Target, polymerase delta-interacting protein 2: MGMREAQNSHVYWWRYCIRLENLDSDVVQLRERHWRIFSLSGTLETVRGRGVVGREPVLSKEQPAFQYSSHVSLQASSGHMWGTFRFERPDGSHFDVRIPPFSLESNKDEKTPPSGLHW

Starting design, a 77-residue minibinder: DTVNIRPSRKDGKIWIQSPELNMPPDEYSPRYVELENEFYSLGDKLGDKNLSKKDREELVRLLKEALEEAKEVAKQQ

The site lies mostly on the target's β-strands. The binder's first strand pairs with the target backbone at Cys17 and Arg19, while its first two strands rest against target Ile18, Leu20, Val97, Ile99 and Phe102. Two binder helices cover an aromatic patch formed by target Phe38, His80 and Trp82. Around that patch, target Arg36, Arg98 and Glu105 offer charged partners.

Every structure and outcome here is computed, and none has been measured. Each trial edits the parent sequence, meaning the best binder so far, and its edits are carried forward only if the variant scores above that parent.

## Trial 1: Positions 1 and 36

What does Asp1→Gly/Glu36→Met do to the starting design?

Prediction: The variant scores about level with the parent sequence, which stays. Binder position 1 only grazes target Arg15 with either residue. In the first helix, Glu36 gives up a salt bridge to target Arg98, and Met36 lies against target Pro101 instead. The pose shifts, and the gains and losses may offset one another.

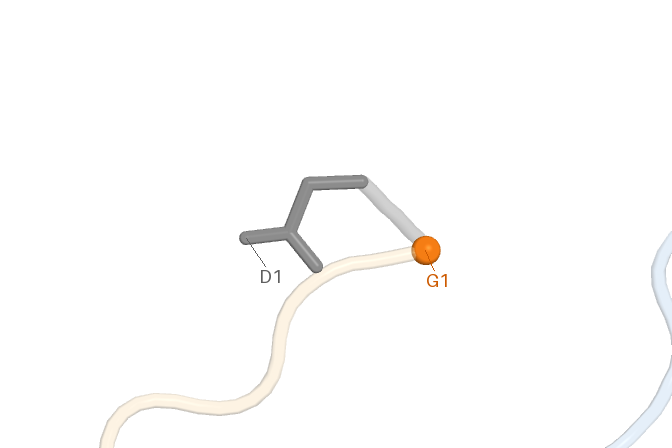
Asp1→Gly, with the old binder laid onto the new pose, the old residue gray and the new orange; target residues, blue in close-ups, are too distant to appear. These views use one predicted model apiece and draw its polar contacts as dashes; the discussion ignores those that don't recur across predictions.

## Trial 2: Position 8

How does Ser8→Ile, in the binder's first strand, fare?

Prediction: It scores above the parent sequence and is carried forward. Ser8 has no steady partner, whereas Ile8 brushes target Glu21 and Leu23, and neighbouring binder Arg9 loses its contact with that leucine. Such light contacts explain little. Isoleucine's β-branched side chain favors strand geometry, so it may help by steadying this segment.

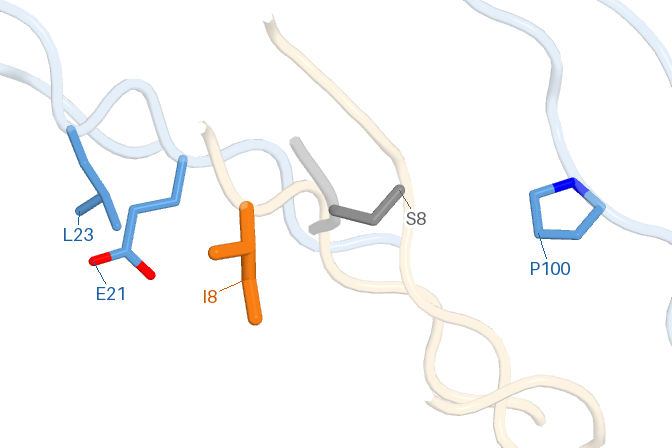
Ser8→Ile beside target Glu21, Leu23 and Pro100.

## Trial 3: Positions 1 and 67

What follows from Asp1→Gln/Leu67→Ile?

Prediction: The pair scores below the parent sequence and is dropped. Binder position 1 trades a contact with target Asn107 for a backbone hydrogen bond to target Arg15. In the second helix, Ile67 keeps leucine's contacts with target Phe38 and His80 but misses Trp82. The pose shifts, and hydrogen bonds to target Pro101 and Ser103 disappear. Neither edit can be blamed separately.

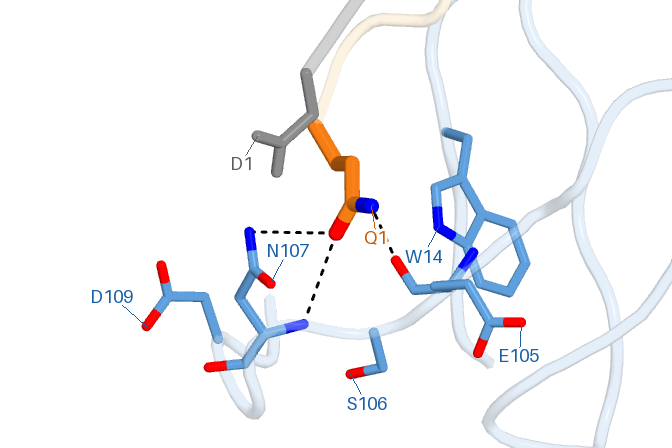
Asp1→Gln with target Trp14, Glu105, Ser106, Asn107 and Asp109.

## Trial 4: Position 46

Leu46→Met replaces a branched hydrophobic side chain in the first helix with an unbranched one. What happens?

Prediction: The design scores far below the parent sequence, so Leu46 stays. Both side chains touch target Leu44. Elsewhere, binder Asp48 and Leu51 gain contacts, while binder Ser18 loses its hold on target Pro100 and Pro101. The longer, more flexible methionine may disturb how the binder sits, although the local contact does not explain so large a drop.

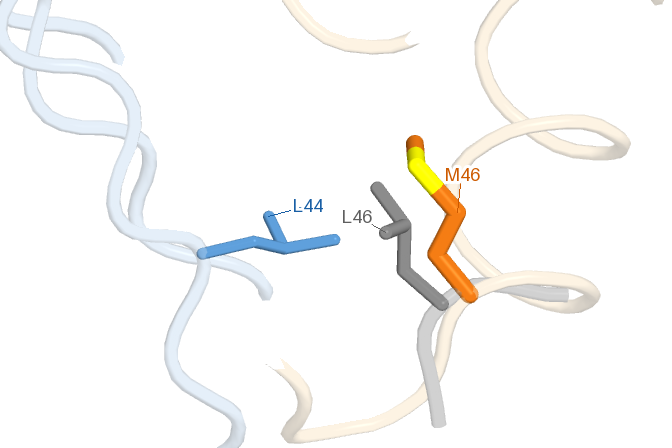
Leu46→Met next to target Leu44.

## Trial 5: Positions 39 and 40

Where does Phe39→Ile/Tyr40→Phe, in the first helix, leave the design?

Prediction: It scores above the parent sequence, and both edits are kept. Ile39 meets target Trp82 and Pro101, as phenylalanine does. Phe40 retains tyrosine's contacts with target Trp82, Gly83 and Arg98 but, lacking the hydroxyl, loses the hydrogen bonds to the target backbone at Gly83 and Ile99. Farther away, binder Pro7 gains a backbone hydrogen bond with target Glu21. The trimmer pair may let the binder settle better, but the credit cannot be divided.

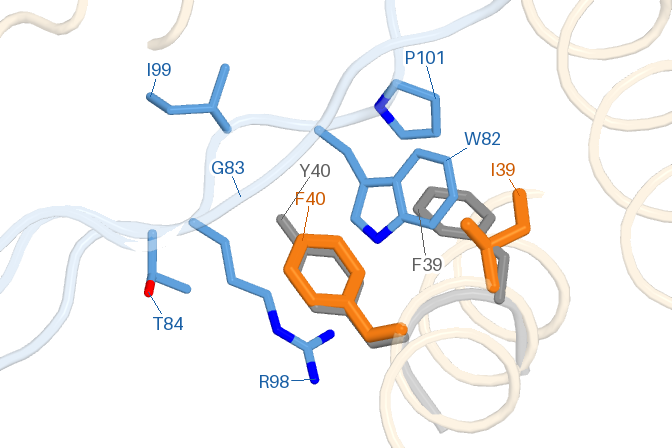
Phe39→Ile/Tyr40→Phe among target Trp82, Gly83, Arg98, Ile99 and Pro101.

## Trial 6: Position 67

What is the effect of shortening a side chain with Leu67→Val?

Prediction: The result is on a par with the parent sequence, and leucine stays. Binder Val67 still reaches target Phe38 and His80 but no longer Trp82 or Pro101. Those two contacts appear dispensable here, which cautions against blaming the result of trial 3 on lost contact with target Trp82 alone.

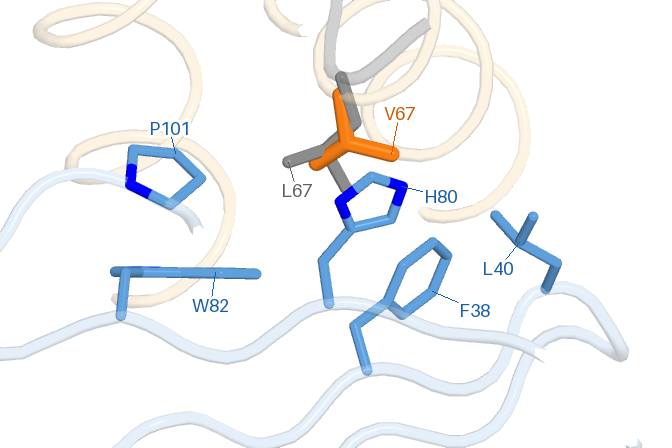
Leu67→Val with target Phe38, Leu40, His80, Trp82 and Pro101.

## Trial 7: Position 63

Leu63→Tyr places a ring on the second helix, facing the target's aromatic patch. How does it compare?

Prediction: This variant scores far below the parent sequence and is discarded. Leucine and tyrosine both contact target Phe38 and Trp82, so the partners alone do not explain the fall. The space plausibly suits a compact aliphatic side chain better than a rigid ring with a polar tip.

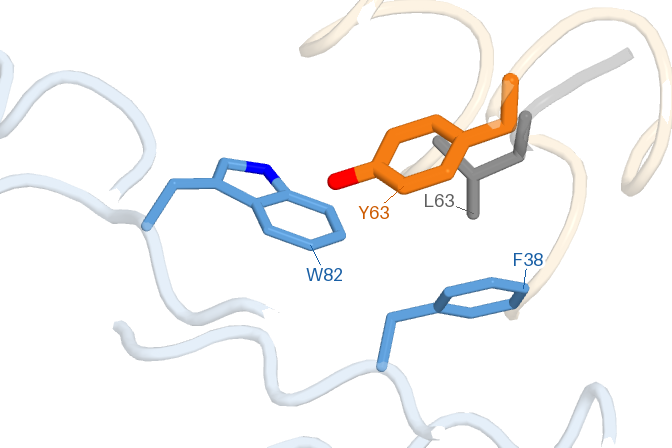
Leu63→Tyr against target Phe38 and Trp82.

## Trial 8: Position 11

What comes of Asp11→Tyr in a binder loop?

Prediction: It scores about the same as the parent sequence and is not kept. Binder Asp11 makes a backbone hydrogen bond to target Asp24 but also brings two negative charges close together. Tyr11 has no lasting contact. Any relief from repulsion may be cancelled as the pose shifts and binder Val3 loses its pairing with target Cys17.

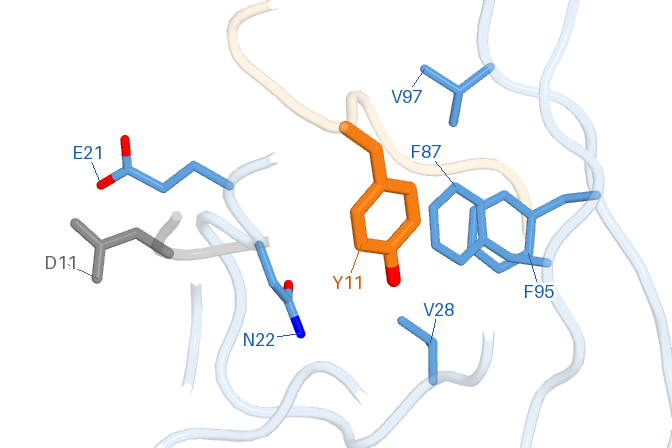
Asp11→Tyr, with the old binder laid onto the new pose, near target Glu21, Asn22, Phe87 and Phe95.

## Trial 9: Positions 4 and 71

How does the design respond to Asn4→Met/Lys71→Arg?

Prediction: Its standing hardly changes, and the parent sequence remains. In the first strand, Met4 rests against target Cys17, which asparagine only skims. In the second helix, Arg71 preserves lysine's salt bridge to target Glu105. Either positive side chain seems to serve, and the added strand contact brings no evident benefit in this pairing.

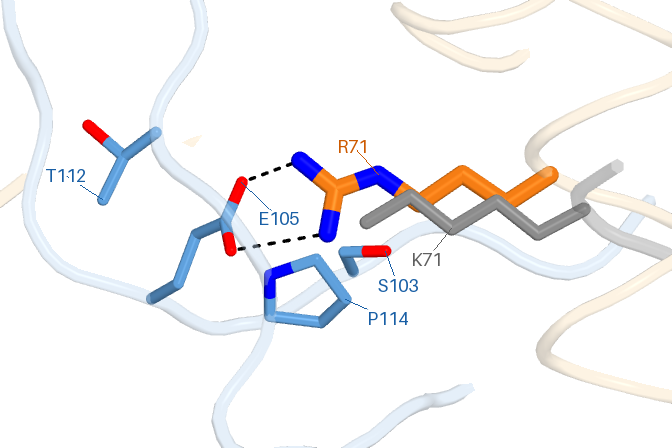
Lys71→Arg with target Ser103, Glu105, Thr112 and Pro114.

## Trial 10: Positions 40 and 67

What happens with Phe40→Asn/Leu67→Lys, one edit in each helix?

Prediction: The pair scores far below the parent sequence and is rejected. In the parent, binder Phe40 and Leu67 both touch target Trp82, and they cover much of the surface around it. The variant has no reliably modelled pose, so its contacts are unknown. A small amide and a charged amine probably make poor cover for this largely nonpolar patch, though either edit could dominate.

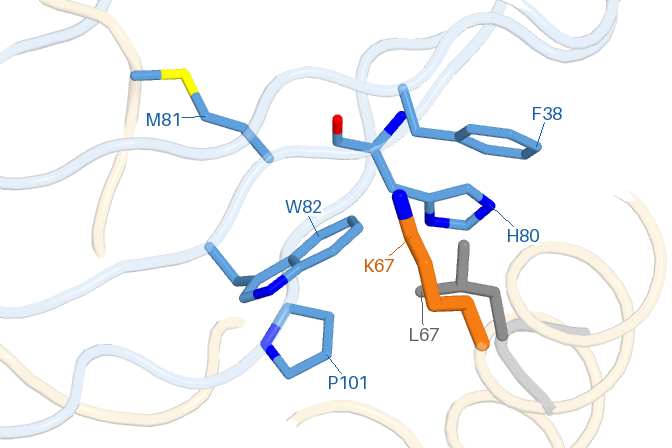
Leu67→Lys, with the variant laid onto the earlier design's pose, beside target Phe38, His80, Trp82 and Pro101.

## Trial 11: Positions 12 and 60

Where does Gly12→Lys/Val60→Gln rank?

Prediction: It scores roughly even with the parent sequence, so neither edit is retained. In the binder loop, Lys12 loses glycine's backbone hydrogen bond to target Asp24 and just brushes target Leu23. In the second helix, Gln60 keeps valine's contacts with target Phe38 and Gly42 and adds a hydrogen bond to that glycine's backbone. The pose shifts, and lost strand pairing at binder Val3 may offset the gains.

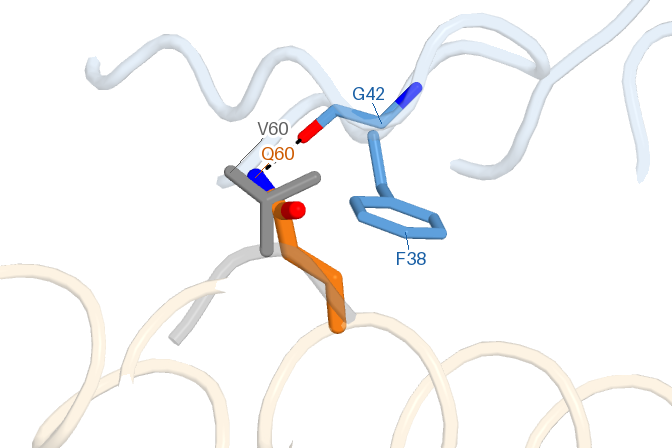
Val60→Gln beside target Phe38 and Gly42.

## Trial 12: Position 37

Asn37→Asp adds a negative charge to the first helix. What is the result?

Prediction: There is no clear change from the parent sequence, which keeps Asn37. A hydrogen bond to target Arg98 becomes a salt bridge. Binder Glu36 is already beside that arginine, so a second acid may have little to add.

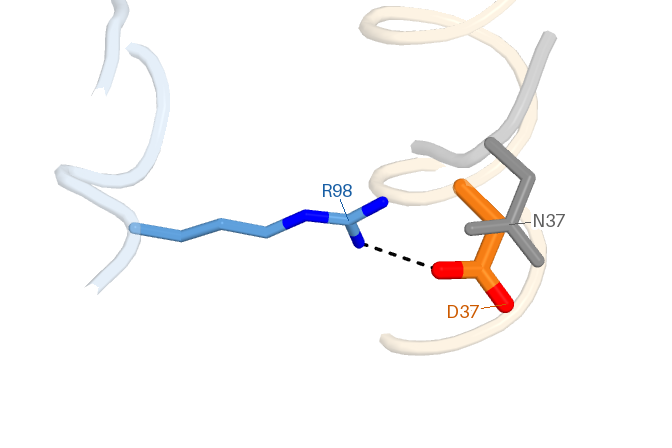
Asn37→Asp facing target Arg98.

## Trial 13: Position 9

What does Arg9→Asn do in the first strand?

Prediction: The variant scores close to the parent sequence and is not adopted. Binder Arg9 pairs with the target backbone at Glu21 and Leu23 and forms salt bridges with target Asp24 and Asp26. Asn9 holds no steady contact, and the pose shifts. Removing a positive charge near target Arg89 may compensate in part, but the contacts do not account for the even result.

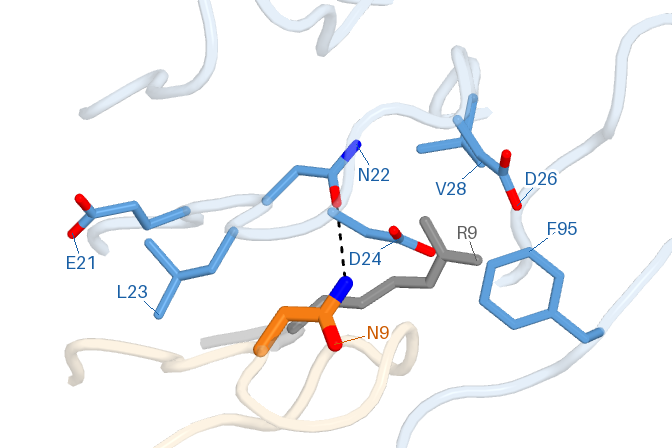
Arg9→Asn with target Glu21, Asn22, Leu23, Asp24, Asp26 and Phe95.

## Trial 14: Position 1

How does Asp1→Leu, at the binder's N-terminus, compare?

Prediction: Variant and parent sequence score about alike, and Asp1 stays. Aspartate lightly touches target Arg15, and leucine adds only a faint contact with target Tyr16. The pose shifts, costing binder Pro7 and Ile8 some packing. This chain end probably buries too little surface for a hydrophobic side chain to matter.

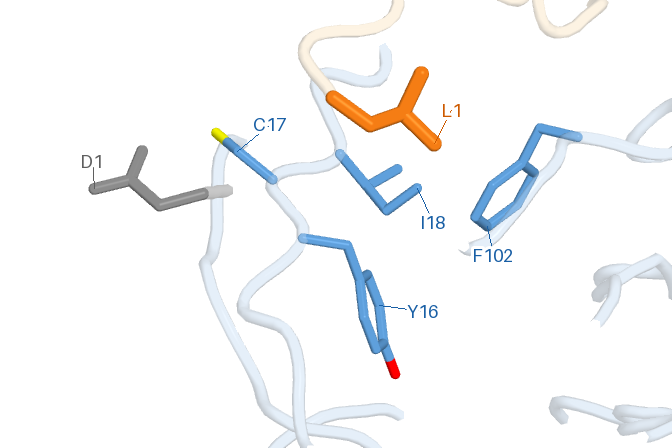
Asp1→Leu, with the old binder laid onto the new pose, near target Tyr16, Cys17, Ile18 and Phe102.

## Trial 15: Position 2

What follows from Thr2→Gln at the start of the first strand?

Prediction: It roughly ties with the parent sequence, so threonine remains. Binder Thr2 lies against target Arg15 and Tyr16, while Gln2 merely grazes target Cys17. The pose shifts, and backbone hydrogen bonds to target Arg15, Cys17 and Glu21 are lost. The contacts leave unexplained why this costs so little.

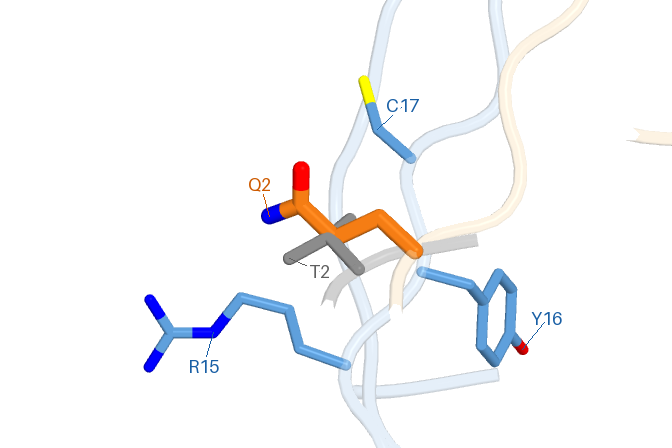
Thr2→Gln alongside target Arg15, Tyr16 and Cys17.

## Trial 16: Position 7

What is the effect of Pro7→Ile within the first strand?

Prediction: The edit scores above the parent sequence and is carried forward. Binder Pro7 contacts target Ile18, Leu20 and Ile99 and pairs with target Glu21, but proline has no backbone NH to donate. Ile7 pairs with both Arg19 and Glu21 of the target, and its side chain meets target Leu20, Phe85 and Ile99. Fuller strand pairing and a good hydrophobic fit probably both contribute.

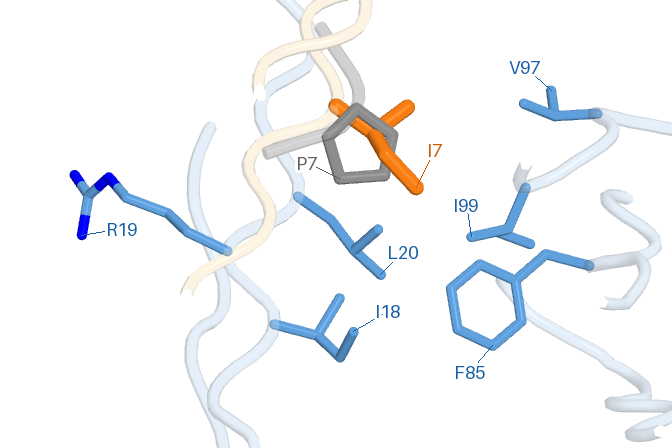
Pro7→Ile among target Ile18, Arg19, Leu20, Phe85, Val97 and Ile99.

## Trial 17: Positions 7 and 63

How does Ile7→Met/Leu63→Lys fare?

Prediction: Together the edits score far below the parent sequence and are dropped. Binder Met7 keeps the backbone pairing and the contact with target Leu20, but exchanges target Phe85 and Ile99 for Phe87 and Val97. Binder Lys63 meets target Phe38 and Trp82, as leucine does. Burying a charge there may be costly, and trial 7 suggests the position is sensitive, but methionine's share cannot be separated.

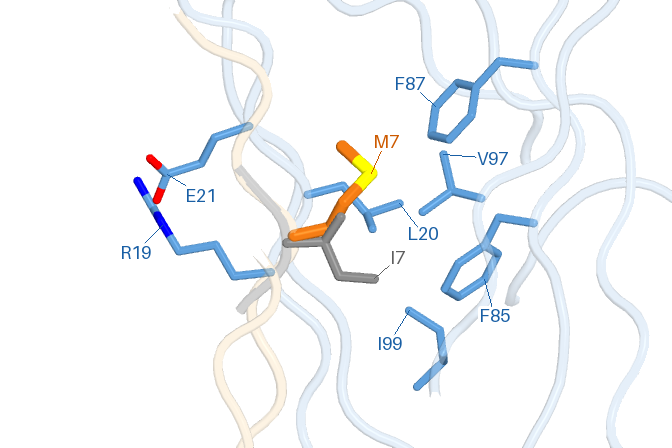
Ile7→Met with target Leu20, Phe85, Phe87, Val97 and Ile99.

## The resulting design

The best design overall comes from trial 16: DTVNIRIIRKDGKIWIQSPELNMPPDEYSPRYVELENEIFSLGDKLGDKNLSKKDREELVRLLKEALEEAKEVAKQQ

It carries Pro7→Ile/Ser8→Ile/Phe39→Ile/Tyr40→Phe, scores far above the starting design and has a confidently predicted interface.

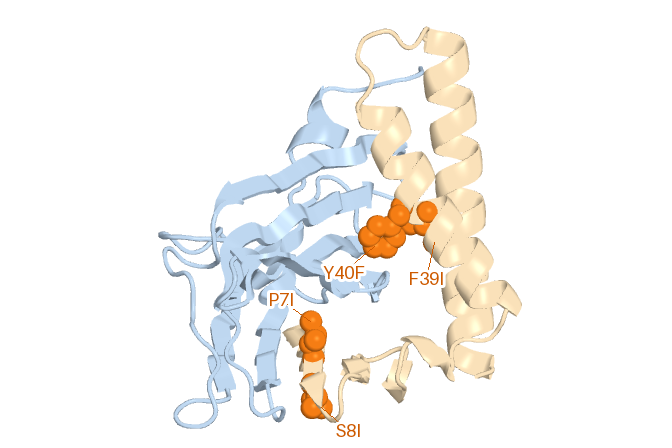
The whole final complex, with the target pale blue, the binder pale orange and side chains that differ from the start as orange spheres.

## What this target wants

The predictions favor a binder strand that pairs along the target backbone from Arg15 to Leu23. Isoleucine suits binder position 7, where it supplies a backbone NH and reaches target Leu20, Phe85 and Ile99. It is also preferred to serine at position 8.

On the helices, the predictions favor nonpolar side chains over target Phe38, Trp82 and Leu44: binder Ile39 and Phe40 as a pair, leucine at 46 and 63, and leucine or valine at 67. Shape appears to matter as well as hydrophobicity, since Met46 and Tyr63 each score far lower while keeping the same partners. Avoid those, along with the combinations Asn40/Lys67, Met7/Lys63 and, less severely, Gln1/Ile67.

At the rim, binder Glu36, Asp44 and Lys71 form modelled salt bridges with target Arg98, Arg36 and Glu105, respectively. An added salt bridge from binder position 37 brings no predicted gain, and single edits at positions 1, 2, 9 and 11 change little. Predicted binding responds most to the middle of the paired strand and to the fit of the helices against the hydrophobic surface.